# Side-chain swaps in a nanobody against a Derxia protein

The starting design was a 122-residue nanobody (VHH), modelled with all three CDRs against a largely helical face of a polyhydroxyalkanoic acid system family protein from Derxia.

Target sequence: MASISITRNHQLGLEGARRVSQKVVDKLAEKFGLSSGGWQGNSLAFYRPGVDGKVQISDSRVEVTIELGFMFAGFAGAIEQQLAASIDKAIAAG

Starting nanobody: EVQLQASGGGLVQAGGSLRLSCAASGSILGFLAEAWYRQSPGKERELVAKSTLIDTEYADSVKGRFTISNDAAKNTVDLQMNSLKPEDTAVYYCNAVALPPGGEPGKIADVWGQGTQVTVSS

The predicted pose of the binder on its target:
Amino acid sequence: MASISITRNHQLGLEGARRVSQKVVDKLAEKFGLSSGGWQGNSLAFYRPGVDGKVQISDSRVEVTIELGFMFAGFAGAIEQQLAASIDKAIAAG
Amino acid sequence: EVQLQASGGGLVQAGGSLRLSCAASGSILGFLAEAWYRQSPGKERELVAKSTLIDTEYADSVKGRFTISNDAAKNTVDLQMNSLKPEDTAVYYCNAVALPPGGEPGKIADVWGQGTQVTVSS
């Protein structure tokens, strides 16, 4: 088991954070074949066998956590590095 | 070990469409990156399309006509080519960075497919 945890501050407000988070999750889902449970309040779940992920947003913060099963755990660093860069770019673009 | 097998090339009239596909062998978690390059006779190989978690880029000459995608369920890296022009005639090469199930960073596969010829007649 391995975990990815990324937290970023932003000044986009809640709706901006929602838009950015949806864009990031959509891209991640395309690359890894993920499903999404849709927004429940300020939380967006995404998952597949061996991957359980969640985005939590507020008016000033975005938190992404992903739990990777044993078969995928060794790639956590590579995934985290690219995901962090993707989040940073999306926040900067607003 | 991940390998890519290209298909979909051929001869097509100008204005037509082709879909290129590179099938990845074996089971994979997904792709970190995929790209298509092409090389015309007498020219250097050029990037046609590239997709990462960060963004998707296209050569200016193909924007609006070509679409790169992947299908994790089929383990393919695809290039949909519409409104083809004689200038698109080239050998097309796919490249992918794939994550096979194995859990080790050294098992990340940066692989190339064999070239596939696309010929667009006027």

Numbering runs sequentially along each chain, without an antibody scheme. CDR1 lay by target K31 and F32, CDR2 reached from target K27 across to K89, and CDR3 covered target F75 and I79. All structures and binding outcomes here were computed, and none should be taken as an experimental result.

Each mutant was built on the incumbent, the best design up to that point, and compared with it. Swaps always refer to the nanobody.

## CDR1 and the CDR2 tip

The first mutant was L32→F/I54→V/A109→E. Binder L32 had rested on target Q82, and binder I54 on target A85, S86 and K89, while binder A109 had no lasting contact. The model found it about as likely to bind as the start, which stayed the incumbent. The new ring reached target F32, A78 and I79, but the valine lost target S86 and the glutamate found no partner. Gains and losses may have cancelled.

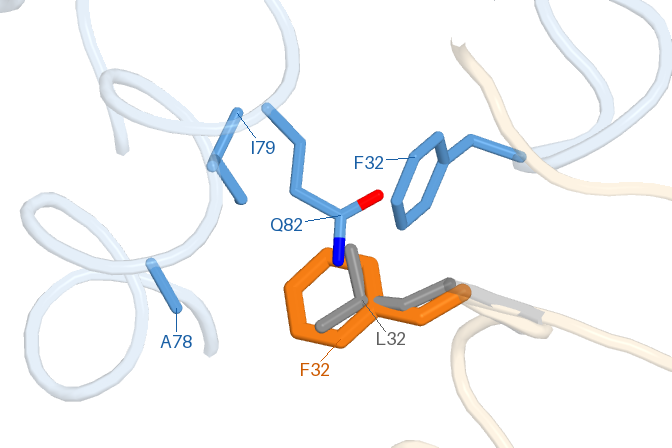
L32→F beside target F32, A78, I79 and Q82, with the old side chain gray, the new one orange and target residues blue. The close-ups each come from a single predicted structure, whose polar contacts are dashed; the text goes by what most predictions agree on, which may be fewer bonds.

L32→V/I54→T/T56→Y/L99→M changed two of those sites again, along with a threonine hydrogen-bonded to target K27 and a leucine lying against target F32, F75 and I79. A far weaker binder was expected. The model could not place it reliably, and with all three loops altered, no single swap could be blamed.

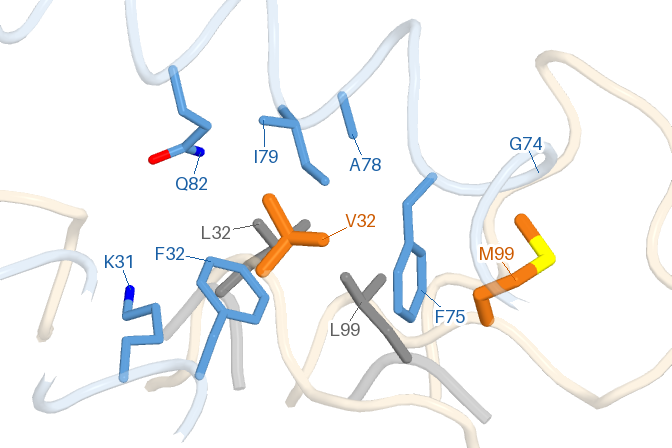
L32→V and L99→M near target F32, F75, I79 and Q82.

In L29→V/L32→F/I54→N, the newly varied residue was binder L29, which had nestled against target F32, R48 and F72, its backbone bonded to that arginine. This mutant was much less likely to bind, by the model, and had no dependable pose. Valine may have been too short for the aromatic patch, while asparagine removed a hydrophobic contact from CDR2.

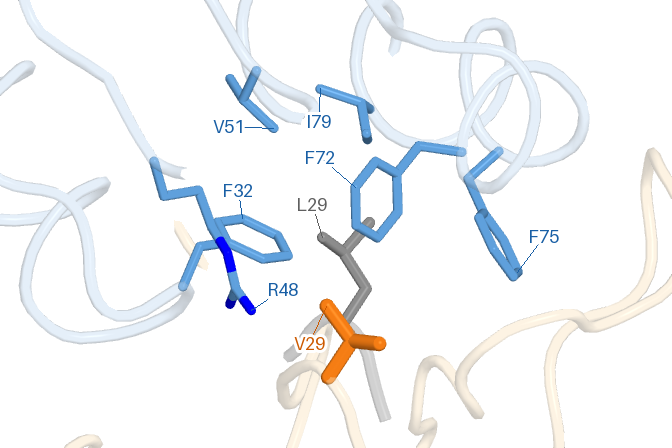
L29→V with target F32, R48 and F72.

Next came I54→V/D55→E/P105→R/G106→S. Beside the isoleucine, binder D55 had formed a salt bridge with target K89. The proline had only grazed target G74, and the glycine had no regular partner. The result was expected to be a much stronger binder and became the incumbent.

Binder S106 now lay against target G74 and F75, E55 kept the salt bridge, V54 touched only target A85, and R105 made no stable contact. Binder E34 also ceased to sit near the like-charged target E30. Better CDR3 packing and less repulsion were plausible reasons, though the swaps were not separated.

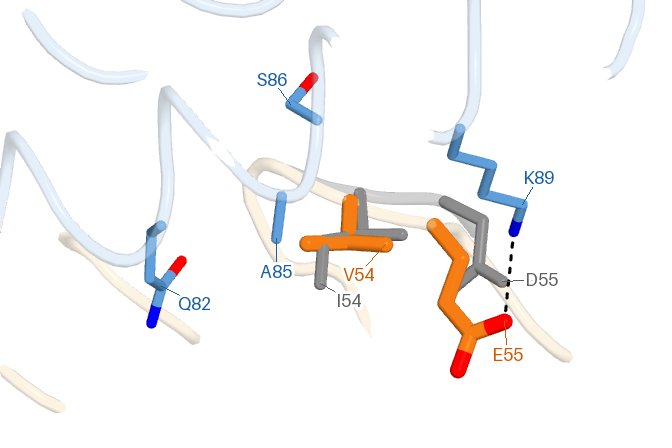
I54→V and D55→E alongside target Q82, A85, S86 and K89.

L29→S/V54→F/E55→D/G103→D replaced the leucine on the aromatic patch, the valine on target A85, the glutamate paired with target K89, and a glycine whose backbone bonded to target M71 and G74. By the model, binding became far less likely, and no trustworthy pose emerged. Serine would cover little of the patch, and aspartate may have disturbed a backbone shape that suited glycine.

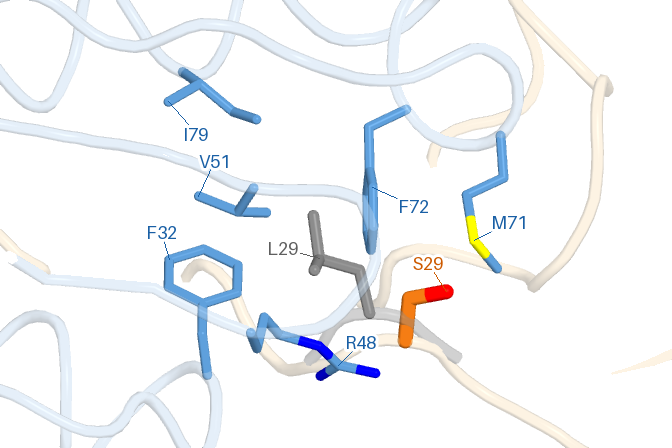
L29→S among target F32, R48, M71 and F72.

Before L32→F/T52→S/G102→S, binder L32 had leaned on target Q82, binder T52 had brushed target K27, K31 and Q82, and binder G102 had shared a backbone hydrogen bond with target M71. The mutant was expected to be a much weaker binder. Its phenylalanine again reached target F32, A78 and I79, but S102 lost the backbone bond, and binder L29 moved from target F32 and R48 toward M71 and F75. The lost bond may have cost something, though the contacts did not clearly explain so large a drop.

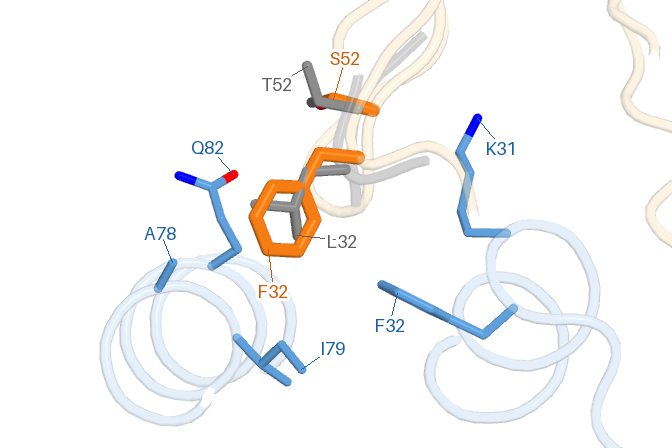
L32→F and T52→S near target K31, F32, A78, I79 and Q82.

## Around target K31 and the neighbouring helical face

E34→D/A98→L shortened an acid that had both touched target K31 and formed a salt bridge with it, and enlarged an alanine with no persistent target contact. The model rated this mutant more likely to bind, so both swaps were carried forward.

Binder D34 kept the bridge, and framework N70 gained a hydrogen bond to the same lysine. Binder L29 shifted onto target M71 and F75, as it had in the previous mutant, so that move alone did not decide outcomes. The shorter acid may have left room for N70, while L98, still without a target contact, could have acted indirectly.

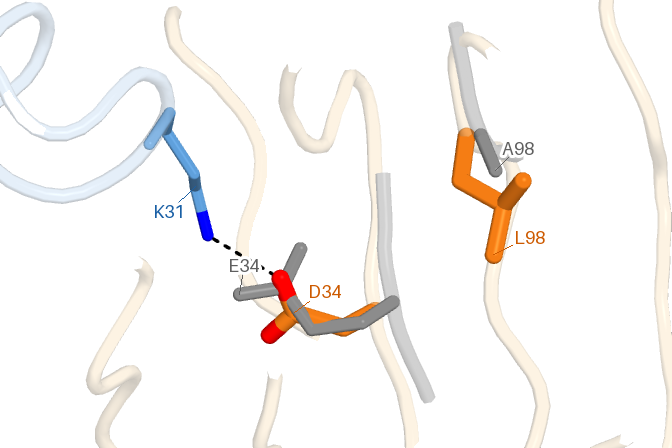
E34→D and A98→L, shown with target K31.

S51→V/L53→Y/L99→P altered well-connected positions. Binder S51 had hydrogen-bonded to target K27 and K31, binder L53 had sat among target K27, L28, K31 and Q82, and binder L99 had covered target F32, F75 and I79. The mutant was expected to be a far weaker binder and could not be docked with confidence. Valine lacked the serine's hydroxyl, tyrosine may have been too large, and proline would have constrained CDR3.

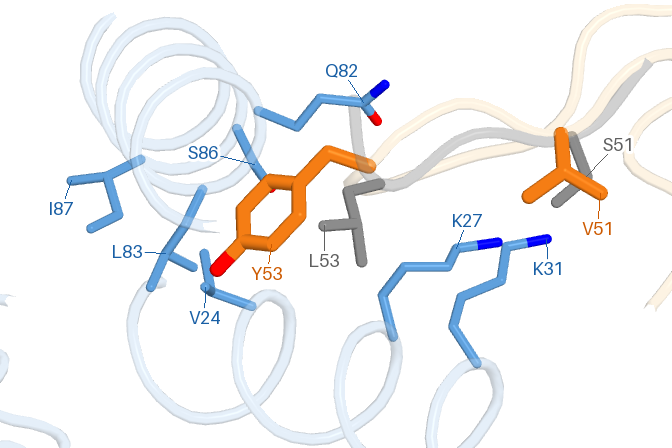
L53→Y and S51→V laid onto the earlier design's pose, near target K27, K31, Q82 and S86.

D34→E/E55→D/P100→A/G102→S restored the original acids at the salt bridges to target K31 and K89. Binder P100 had only skimmed target F75, and binder G102 no longer had a steady contact. Binding was less likely, by the model. Both bridges survived, and binder S106 even gained a hydrogen bond to the backbone of target M71, so the contacts offered no clear cause. Acid length or loop shape may have mattered.

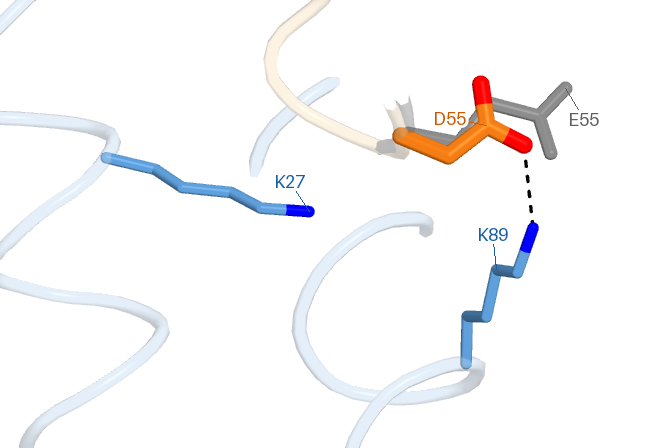
E55→D with target K27 and K89.

With L32→S/E104→Y/K107→L, the outgoing residues were a leucine now only lightly touching target F32, A78 and Q82, a glutamate resting on target F70, and a lysine at the edge of target F75. A much weaker binder was expected, and its placement was uncertain. Serine may have suited the largely hydrophobic spot poorly, but CDR3 had also lost two charges.

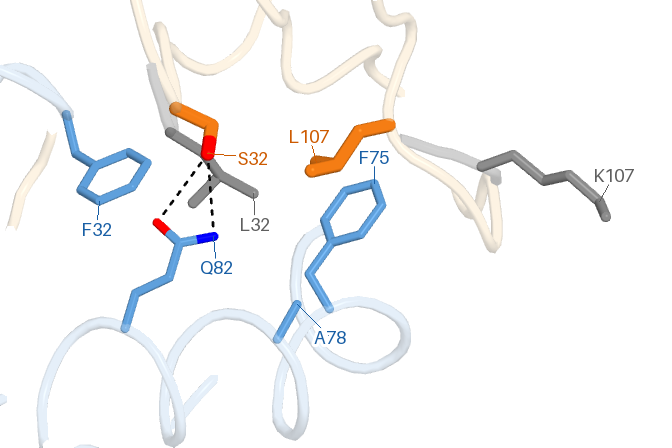
L32→S and K107→L near target F32, F75, A78 and Q82.

G30→V/F31→E/L53→W/L99→I revisited the two interface leucines of CDR2 and CDR3. It also replaced a glycine skirting target K31 and F32 and a phenylalanine whose backbone bonded to that of target K31. The model made this mutant far less likely to bind and gave no reliable complex. Tryptophan may have crowded the helical face, and the other swaps could have reshaped the loops.

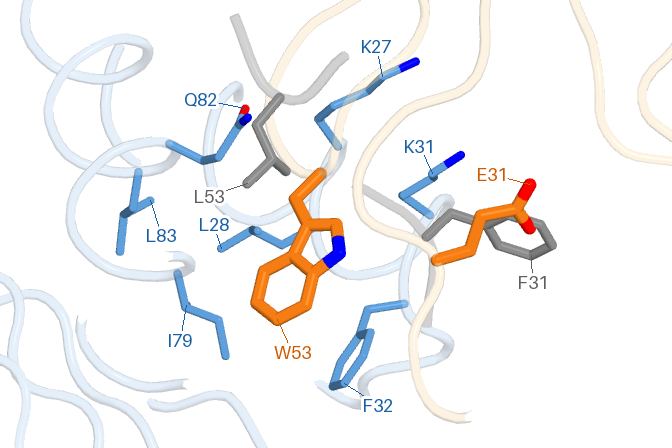
L53→W and F31→E among target K27, L28, K31, F32 and Q82.

## CDR3, CDR1 and the surface around target F75

In V54→F/L99→A/G103→W/I108→V, the old valine had touched target A85 and K89, the leucine target F32, F75 and I79, and the isoleucine target F75. The glycine had just reached target F70. This mutant was expected to be a much weaker binder. Binder F54 added a backbone bond to target K89, W103 settled on target F70, and V108 stayed on target F75. However, A99 retained only target F75, suggesting that bulk at the edges could not replace the leucine's central packing.

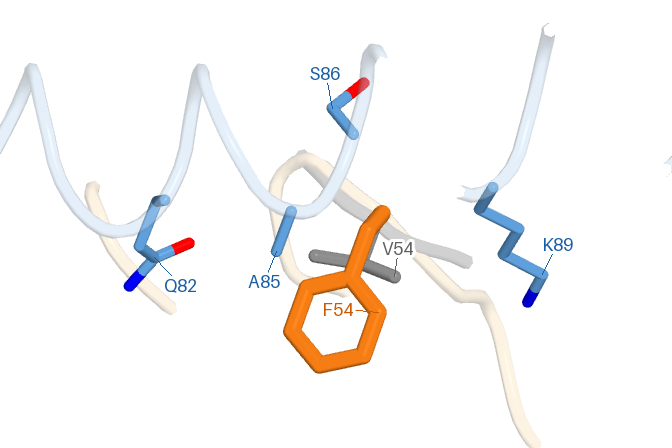
V54→F beside target Q82, A85, S86 and K89.

G30→S/L32→F/P100→G changed residues with only glancing contacts: the glycine with target K31 and F32, the leucine with target F32, A78 and Q82, and the proline with target F75. By the model, it was far less likely to bind. Binder F32 packed broadly and S30 bonded to the backbone of target K31, but binder F31 lost its own backbone bond there. CDR1 may have been distorted, and glycine may have loosened CDR3.

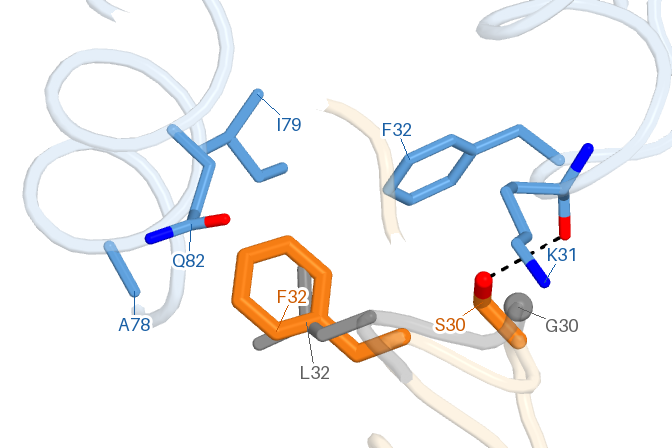
L32→F and G30→S near target K31, F32, A78, I79 and Q82.

L32→F/P101→L/I108→V took on the same lightly engaged leucine, a proline without a consistent contact, and the isoleucine on target F75. A stronger binder was expected, and it became the incumbent.

Binder F32 packed against target F32, I79 and Q82, L101 covered target F72 and F75, and V108 moved to target Q82. Binder L29 returned to target F32, leaving M71 and F75. Fuller coverage of the hydrophobic surface probably helped. Since L32→F had appeared in unchanged and much weaker predictions too, its value seemed to depend on its companions.

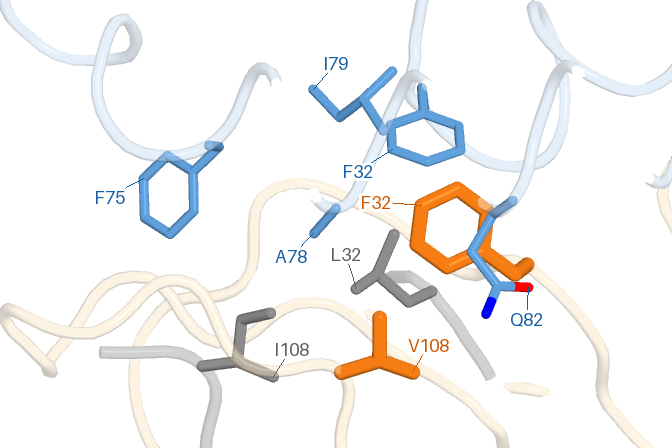
L32→F and I108→V with target F32, F75, I79 and Q82.

F31→M/L99→Y replaced a phenylalanine that both packed against and backbone-bonded to target K31, and the leucine now on target F75 and I79. The chance of binding fell sharply, by the model, and the pose shifted. Binder M31 reached target F32 and F72, Y99 ended up on target Q81, and binder L29 lost its bond to target R48. Tyrosine may not have fitted the leucine's space.

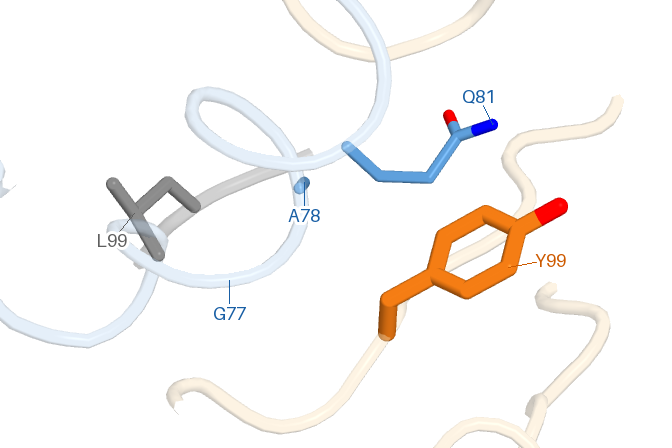
L99→Y near target G77, A78 and Q81, with the old binder laid onto the new pose.

For D34→E/S106→V/V108→E, the aspartate had paired with target K31 and the valine had touched target Q82. The serine had lain on target G74 and F75, hydrogen-bonding to the glycine's backbone. The mutant was expected to be a far weaker binder. The salt bridge persisted, but V106 lost the hydrogen bond, E108 only brushed target F75, and binder S51 lost its bond to target K27. Those losses, plus a charge beside an aromatic surface, could explain the drop.

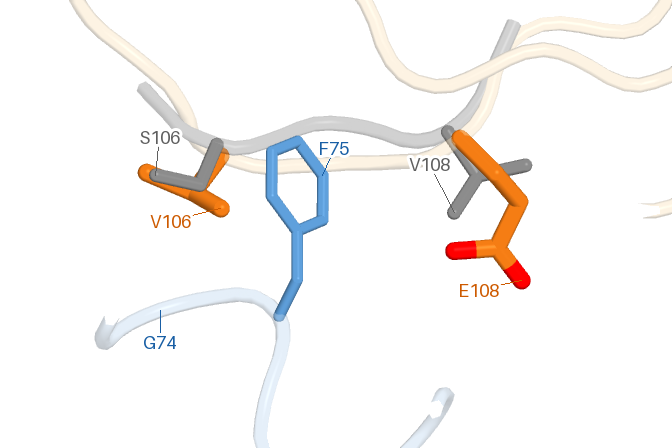
S106→V and V108→E by target G74 and F75, with the old binder laid onto the new pose.

## The CDR1 turn and CDR2 against the helices

F31→G/P100→L removed the ring on target K31 and the proline at the fringe of target F75. The model judged binding much less likely. Binder G31 made only faint contact with target K31 and F32, without the backbone bond, and L100 added no real packing. The phenylalanine may have helped hold its own backbone in place.

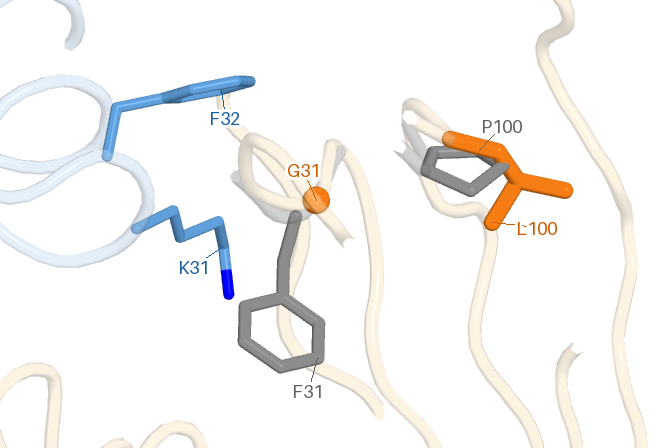
F31→G and P100→L, shown with target K31 and F32.

L29→D/G30→Y/F32→L stayed within CDR1. The leucine had touched target F32 and F72, the glycine had grazed target K31 and F32, and the phenylalanine had packed on target F32, I79 and Q82. A much weaker binder was expected, with no convincing pose. Aspartate would have put a charge against aromatic rings, and tyrosine may have crowded the turn.

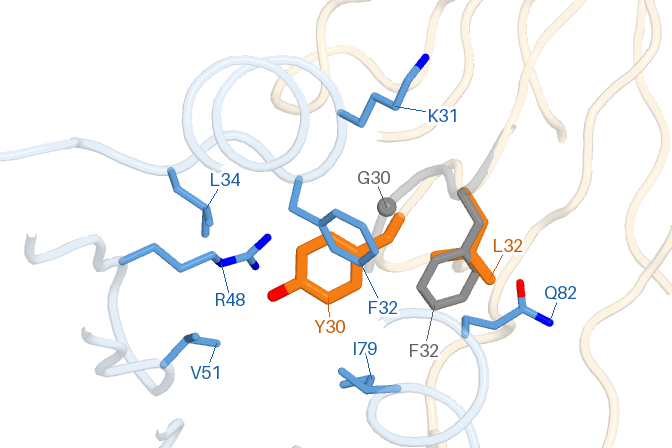
F32→L and G30→Y laid onto the earlier design's pose, near target K31, F32, I79 and Q82.

F31→I/T52→D/L53→N changed the ring on target K31, a threonine lightly touching target K27 and K31, and the leucine against target K27, L28 and S86. By the model, this mutant was far less likely to bind, and its position was unresolved. Asparagine resembles leucine in size but is polar, so it may have suited target L28 poorly, although the other swaps could also have contributed.

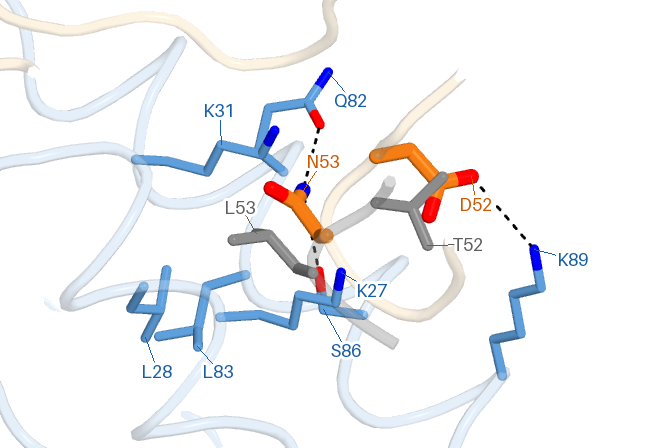
L53→N and T52→D among target K27, L28, K31 and S86.

## What this target wants from a binder

The best design carried L32→F/E34→D/I54→V/D55→E/A98→L/P101→L/P105→R/G106→S/I108→V. It had a confidently modelled interface and was expected to be a much stronger binder than the start.

Final nanobody: EVQLQASGGGLVQAGGSLRLSCAASGSILGFFADAWYRQSPGKERELVAKSTLVETEYADSVKGRFTISNDAAKNTVDLQMNSLKPEDTAVYYCNAVLLPLGGERSKVADVWGQGTQVTVSS

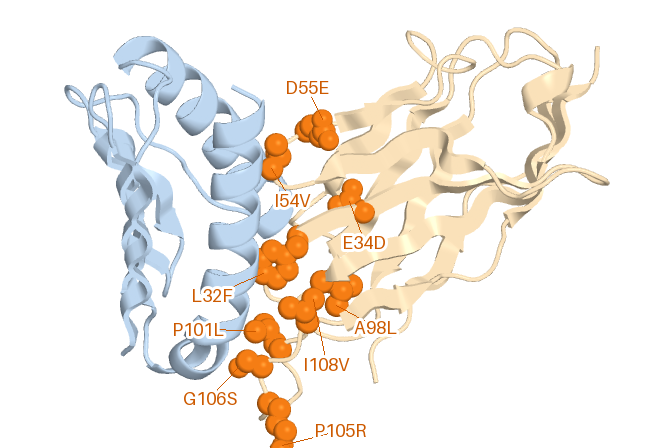
The whole final complex, with the target pale blue, the binder pale orange and side chains that differ from the start as orange spheres.

The predictions favored hydrophobic cover for target F32, F72, F75 and I79, supplied by binder L29, F32, L99 and L101, with binder L53 against target L28. Every mutant that replaced binder L29, G30, F31, L53 or L99 was expected to be a far weaker binder, although each carried other swaps too.

Around target K27 and K31, the model favored short polar partners in binder D34, S51, T56 and N70, together with the backbone bond from binder F31. At the edges, it favored modest side chains: binder V54 near target S86, K89 and A90, binder S106 with its hydroxyl by target G74, and binder V108 on target Q82. Binder E55, L98 and R105 came along in successful mutants but were not among the main final contacts.

The predictions argued against making the key leucines smaller, polar or aromatic, putting charge against the aromatic patch, or adding a side chain at binder G30. Extra contacts tended to pay off in the model only when the existing packing and backbone bonds largely held.